# Minibinder variants against TK1120

The target is the UPF0127 protein TK1120 from *Thermococcus kodakarensis*.

Target sequence: MIINETKGKAWHGKVKLADTFLKRFRGLMLVKNVNHALVFVLPAETRANASIHMFFMLSDIDVIWLDSSRRVVDFKTAKKWRLYTPKKAAQYIIEGPVGLIRTLEVEEGDLISWTPTEEREKAVPVKSLIPGKINLNGSKNSIAMVESVKEVKANEV

Starting binder: NDAEENAELRELVAKFKRYAAAEAPGLTLEEAEERLGEFEEYLGMNRVGHEESDNKEEYAILIEFIEELIEATRELIARRRAQ

Backbone model:
């Protein structure tokens, strides 16, 4: 589920995390019916490395870029076979079916949160980390405040 | 582990190559030229990623894939321009 906390609007579909190199590369490519949202967690707030590509997409998608505070900095319906760079630096990217932006009533500055759907089946205990580190494998908390640890694999956007 | 992840990445790349080859006959010259520019930008981004990341093998696989896409796209453009 994805929530626009500023507007009090919800999108009730499945939410998955792109928390490995392979998942970030695969994205939604060659998916005939996009029926879930995919959340990318970047290692740092960045503009150029928050770019997305629409190569090998079978449909258009809705894209929402969020800063490190989960505030919307850009959003658009991305067309197949195009590259998109956000207007401002982002740390989170949400890709989902066309209609996601409309259902959430997204505007710049809105506060967005999400609850991953599959995390409980793939749970990795966060407590196995050295104190003060954040697990990039999608953290077991359901809160959309998952932050990437700097320098962990996230340079491969 | 890394070897298993790289094998999955190569399988995905092979799938995408087959899709690109199947779509190519339907591309216009303008569409192919536009894609070439996008692929060249994407190559540049992945070369930076290769230099800055610990995922050296993964980026090498992607760079090779993107270079193959560029080569195929250039060949298509040349063929369309000769007509």
């Amino acid at each position: 589920m994805i929530i626009n906390e500023t507007k009090g609007k919800a999108w009730h579909g499945k939410v998955k995390l792109a928390d490995t190199f392979l998942k970030r590369f695969r994205g939604l490519m060659l998916v005939k019916n996009v029926n879930h949202a995919l959340v990318f967690v970047l290692p740092a707030e960045t503009r150029a490395n928050a770019s997305i590509h629409m190569f090998f997409m079978l449909s258009d998608i809705d894209v929402i870029w969020l800063d490190s505070s989960r505030r919307v900095v850009d959003f658009k319906t991305a067309k197949k076979w195009r590259l998109y760079t956000p207007k401002k630096a982002a740390q989170y990217i949400i890709e989902g079916p066309v209609g996601l932006i409309r259902t959430l009533e997204v505007e710049e500055g809105d506060l967005i949160s999400w609850t991953p759907t599959e995390e409980r089946e793939k749970a990795v205990p966060v407590k196995s980390l050295i104190p003060g580190k954040i697990n990039l494998n999608g953290s077991k908390n359901s809160i959309a405040m998952v932050e990437s640890v700097k320098e962990v694999k996230a340079n491969e956007v | 582990n890394d070897a298993e992840e790289n094998a999955e990445l190569r399988e995905l790349v092979a799938k995408f190559k087959r899709y690109a080859a199947a779509e190519a006959p339907g591309l216009t010259l303008e569409e192919a030229e536009e894609r070439l520019g996008e692929f060249e930008e994407y190559l540049g981004m992945n070369r930076v990623g290769h230099e800055e990341s610990d995922n050296k093998e993964e980026y090498a696989i992607l760079i090779e894939f993107i270079e193959e896409l560029i080569e195929a796209t250039r060949e298509l453009i040349a063929r369309r321009r000769a007509q």

All structures and effects on binding here are computed rather than measured, with each outcome reflecting how a predicted interface scores.

## Helix 2 and the following loop

Binder F39, on helix 2, rests against target F55 and W81. What does F39→K do?

The variant scores below the starting design and is set aside. It cannot be placed reliably on the target, probably because a charged lysine is a poor partner for two aromatic rings.

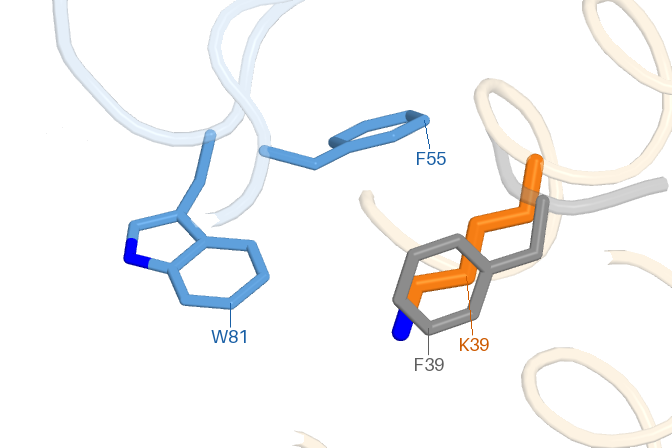
F39→K beside target F55 and W81, with the old side chain gray, the new one orange and target residues blue. Each close-up shows one of several predicted models, with close polar atoms joined by dashes; the text counts only contacts that most of the models share.

Binder Y42 hydrogen-bonds to target H53 and touches F55, while binder N55 meets target F21. How do F39→Y, Y42→Q and N55→R fare together?

They bring a large predicted loss and are dropped. The binding pose is uncertain. Losing the ring at 42 or burying a hydroxyl at 39 could be costly, but this trial isolates no single mutation.

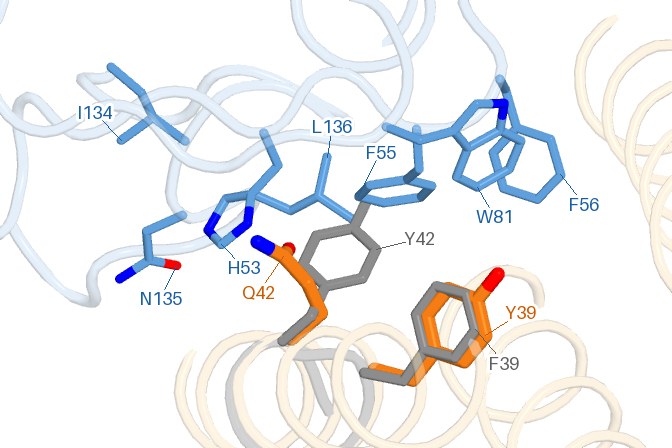
Y42→Q and F39→Y near target H53, F55, F56 and W81, with the old binder overlaid on the new pose.

Binder R35 lies against target W81. What follows from R35→N, combined with N55→H beside target F21?

The predicted effect is neutral, so the start stays. Binder N35 only grazes target W81 and R82, while H55 keeps target F21 and hydrogen-bonds to the K150 backbone. Either both mutations matter little or they offset each other.

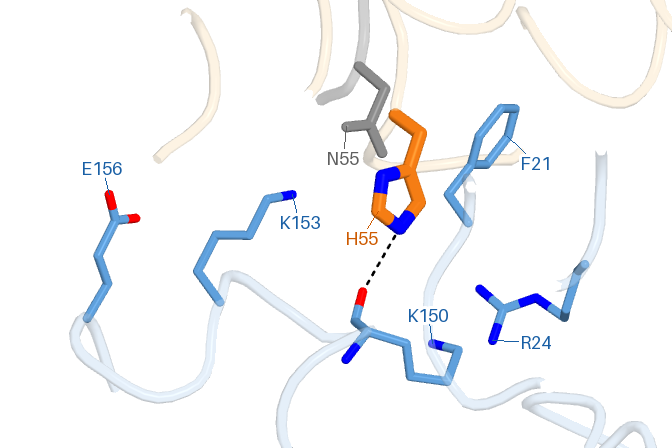
N55→H with target F21, R24, K150, K153 and E156.

## Around target F25, F55 and F56

Binder Y19 touches target L30, F56 and L58, and binder F65 touches target F25 and F56. What happens with Y19→V and F65→W?

This variant scores about level with the start and is not kept. In a shifted pose, V19 meets target F56 and W81, and W65 adds target L129 to its old partners. Both side chains remain hydrophobic, which may explain the tolerance.

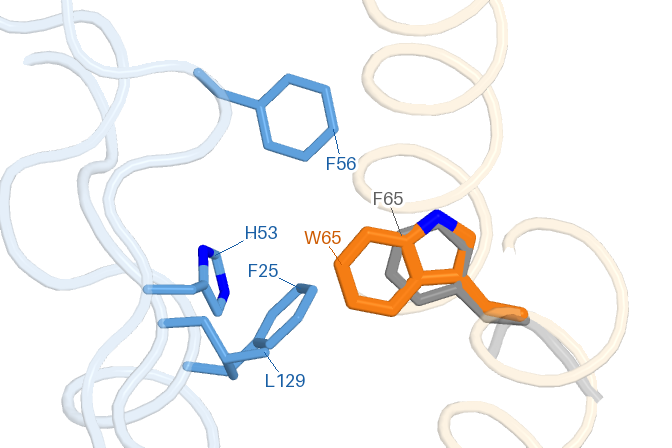
F65→W among target F25, H53, F56 and L129, with the old binder overlaid.

Binder F16 nestles among target F25, M29, L30 and F56. What if F16→L comes with Y42→T and F65→S, replacing rings that touch target H53/F55 and F25/F56, respectively?

The predicted effect is negative, and the start remains in place. No dependable pose emerges. Removing three rings at once plausibly strips away too much hydrophobic surface, though each mutation's share is unknown.

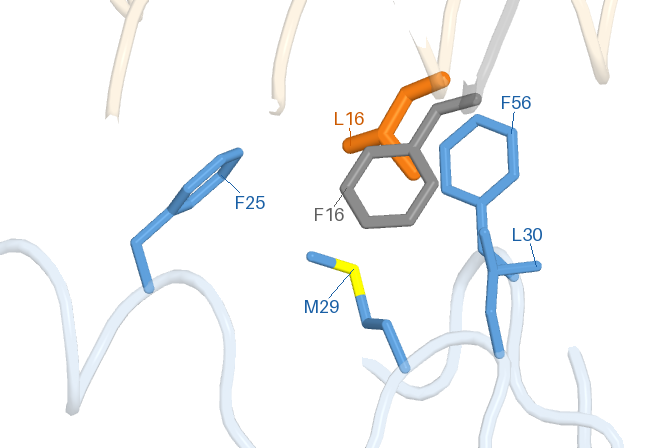
F16→L with target F25, M29, L30 and F56.

Binder E38 touches target F55 and hydrogen-bonds to the L83 backbone, whereas binder E52 and I66 make no lasting contact. What comes of E38→P, E52→Y and I66→F?

The result is a predicted gain, and this becomes the best design so far. The pose shifts, P38 and F66 both lie against target F55, and binder Y52 has no stable partner. More nonpolar surroundings for F55 may outweigh the lost hydrogen bond, but the credit belongs to the set.

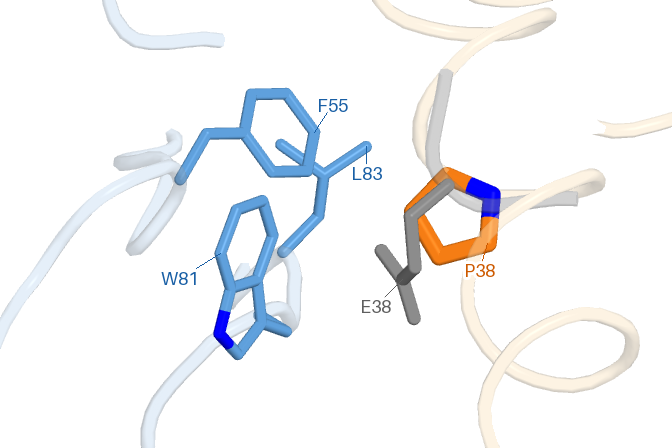
E38→P near target F55, W81 and L83, with the old binder overlaid.

Binder Y19 still spans target L30, F56 and L58. What is the effect of Y19→E alone?

There is no clear predicted change, and tyrosine stays. E19 touches only target L30, but the binder shifts and its Y42 reaches target F25 and L83, which may compensate.

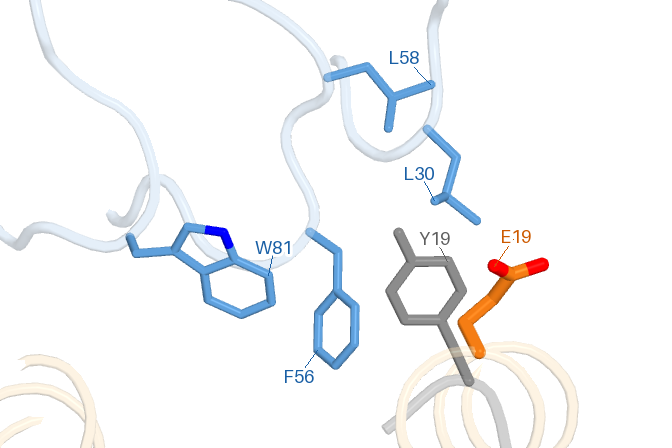
Y19→E with target L30, F56, L58 and W81.

## The loop and its flanking helices

In the binder's loop, N55 sits against target F21. How does N55→K compare?

It scores above the best design so far and is carried forward. The pose shifts, yet K55 has no consistent target partner in this model, so the contacts do not explain the gain.

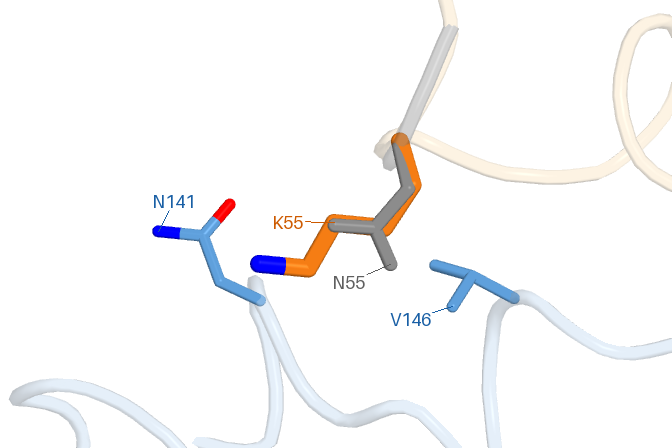
N55→K with target N141 and V146, with the old binder overlaid.

On helix 3, binder L69 meets target F56. What does L69→F bring?

It brings a large predicted loss, so leucine stays. F69 reaches target W81 as well as F56, while the salt bridge from binder E34 to target R82 disappears. The bulkier ring may crowd this aromatic patch, so an added contact need not mean a better fit.

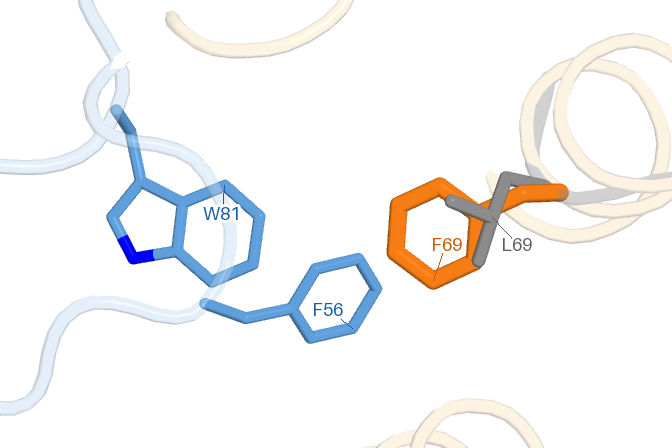
L69→F beside target F56 and W81, with the old binder overlaid.

Binder E41 leans on target L83. What happens with E41→A?

The variant scores about the same and is not adopted. A41 hardly reaches target L83, suggesting that this contact contributes little. The salt bridge from binder E34 to target R82 vanishes here too, so its loss alone is unlikely to explain the previous trial.

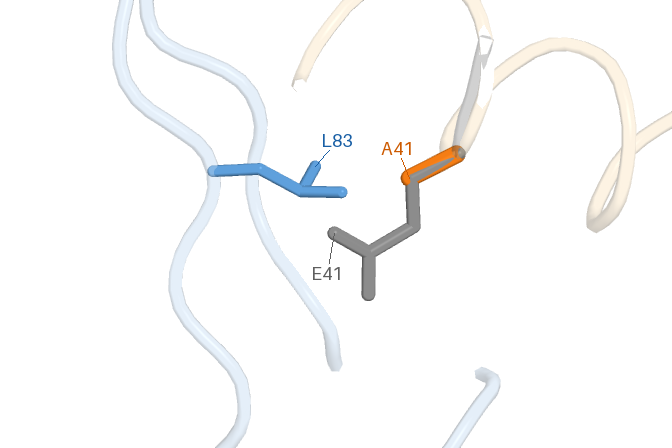
E41→A beside target L83, with the old binder overlaid.

Binder R35 and F39 share target W81, and F39 also touches target F55. How do R35→N and F39→K fare as a pair?

They score far below the best design so far and are discarded. Both new residues keep the old partners, so the likely problem is polar chemistry against aromatic surfaces. F39→K is the stronger suspect, given its predicted loss alone in the first trial.

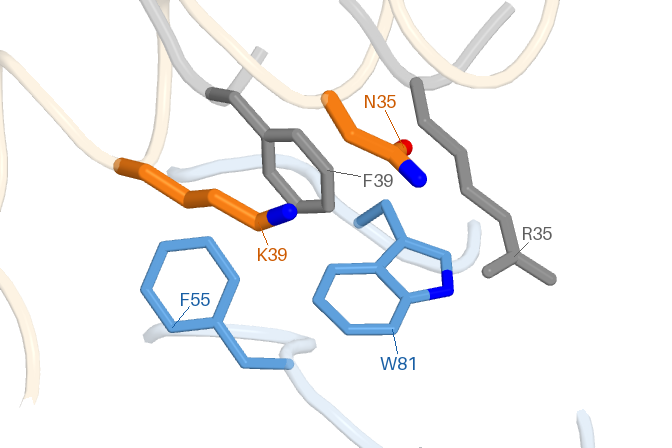
F39→K and R35→N with target F55 and W81.

Binder D54, in the loop, has no regular contact with the target. What does D54→T do?

The predicted effect is negligible, and aspartate stays. T54 just brushes target V149, consistent with a position at the edge of the interface.

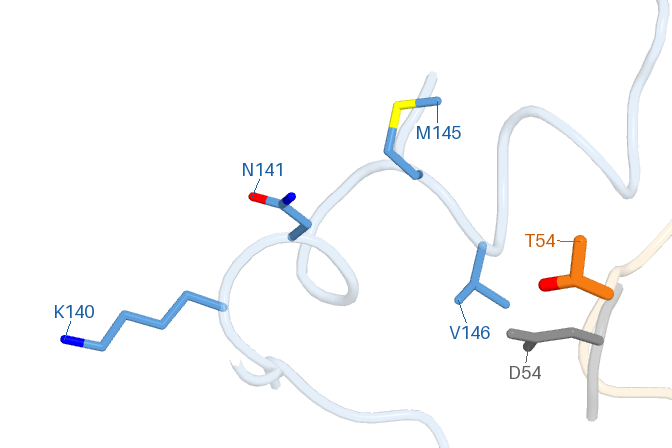
D54→T with target K140, N141, M145 and V146.

## Helix 1 and its neighbors

Binder F16 contacts target F25, M29, L30 and F56, and binder E58 contacts target F21. What results from F16→L with E58→A?

A large predicted gain makes this the best design so far. Both positions keep their partners, while the pose shifts and binder E5 gains hydrogen bonds to target T20 and the F21 backbone. Smaller side chains may let the helices settle better, and alanine removes a charge beside target F21. Neither mutation is isolated. F16→L also appears in an earlier losing combination, so its context evidently matters.

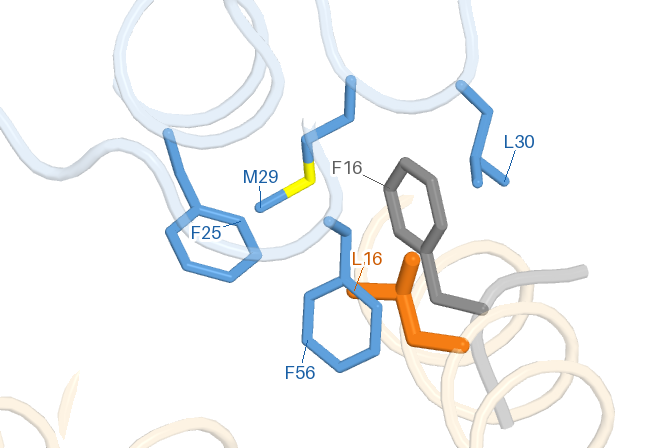
F16→L among target F25, M29, L30 and F56.

With binder Y19 still on target L30, F56 and L58, how does Y19→I fare?

It scores roughly even, so tyrosine is retained. I19 holds target L30 and F56 but misses L58. Together with the valine and glutamate trials, this suggests that position 19 does not need a ring.

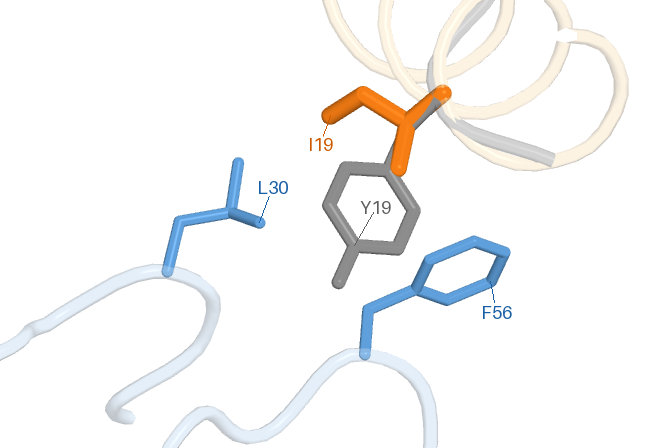
Y19→I beside target L30 and F56, with the old binder overlaid.

Binder L9 presses on target L22 and F25, and binder R35 on target W81. What about L9→M with R35→M?

The pair gives a predicted loss and is dropped. M9 trades target F25 for F21, while M35 stays on target W81. Poorer coverage of F25 is one possible cause, though either mutation could be responsible.

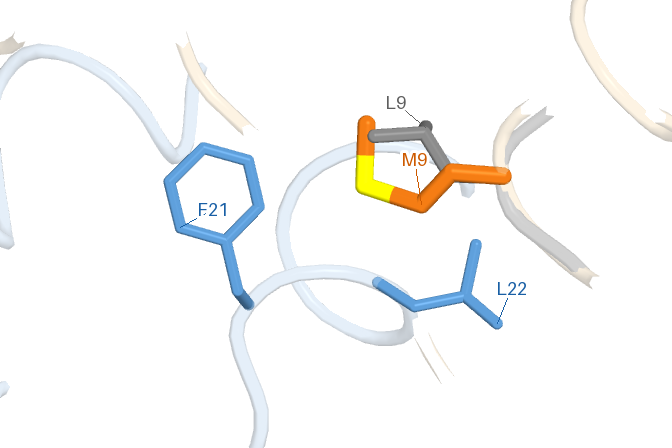
L9→M near target F21 and L22, with the old binder overlaid.

Binder A22 and D54 lack stable target partners, and binder E41 touches target L83. What do A22→E, E41→A and D54→P do together?

The prediction is essentially unchanged, and none is kept. E22 and P54 remain unengaged, and A41 only skims target L83. These positions seem peripheral.

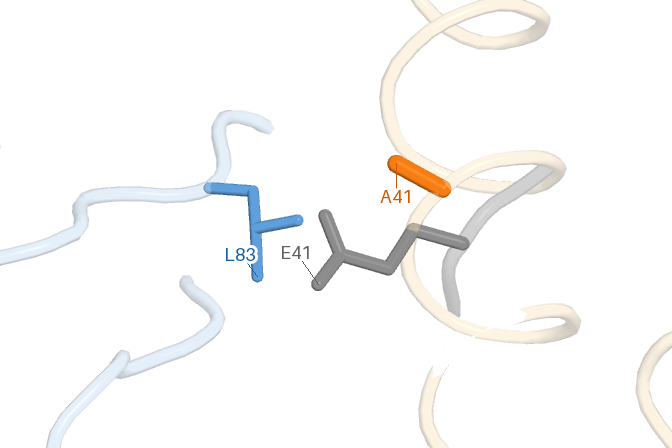
E41→A next to target L83.

Binder L16 touches target F25, M29, L30 and F56, binder P38 touches target F55, and binder D54 is unengaged. What follows from L16→I, P38→V and D54→E?

The predicted effect is strongly negative, and all three are rejected. In a shifted pose, V38 adds target L83 and E54 forms a salt bridge with target K150. However, I16 loses target F25 and L30, binder F39 leaves target F55, and binder E5 loses its hydrogen bonds to target T20 and F21. Branching next to the backbone at 16 or 38 may disturb the fit, but the causes cannot be separated.

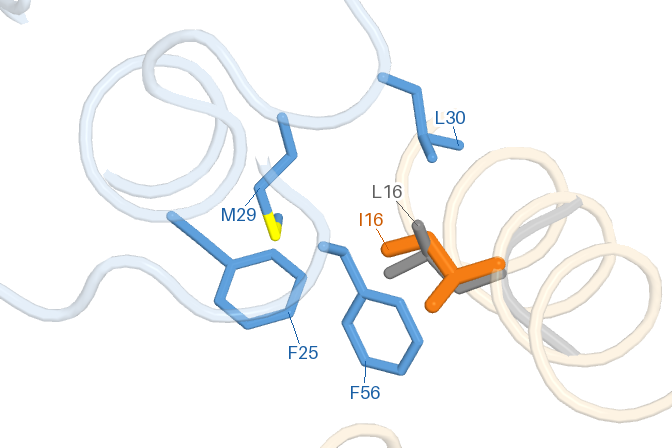
L16→I among target F25, M29, L30 and F56, with the old binder overlaid.

## The whole interface

The best design overall carries F16→L, E38→P, E52→Y, N55→K, E58→A and I66→F. It scores far above the start, with a confidently predicted interface.

Final binder: NDAEENAELRELVAKLKRYAAAEAPGLTLEEAEERLGPFEEYLGMNRVGHEYSDKKEAYAILIEFFEELIEATRELIARRRAQ

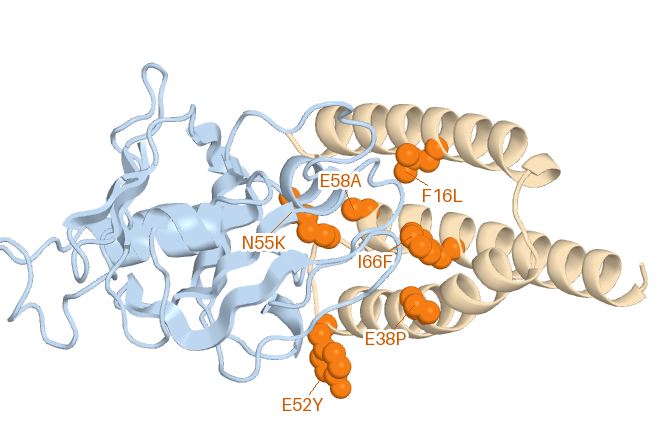
The final complex, with the target pale blue, the binder pale orange and side chains that differ from the start as orange spheres.

The predictions favor a hydrophobic binder face that covers the target's aromatic residues. On helix 1, binder L9, L12 and L16 surround target F25, and binder E5 adds hydrogen bonds nearby. Aromatic side chains at binder 39, 42 and 66, with proline at 38, enclose target F55, and binder F39 also meets target W81. Binder A58, Y59 and L62 cover target F21, joined in the final model by binder K55, while binder F65 and L69 cover target F56.

Single mutations support phenylalanine at 39, lysine at 55 and leucine at 69. The other preferences rest on combined mutations or modelled contacts, and binder positions 19, 22, 41 and 54 appear more forgiving. The predictions argue against lysine at 39 and phenylalanine at 69 and, less certainly, against small polar replacements for Y42 or F65, methionine at 9, and isoleucine at 16 with valine at 38.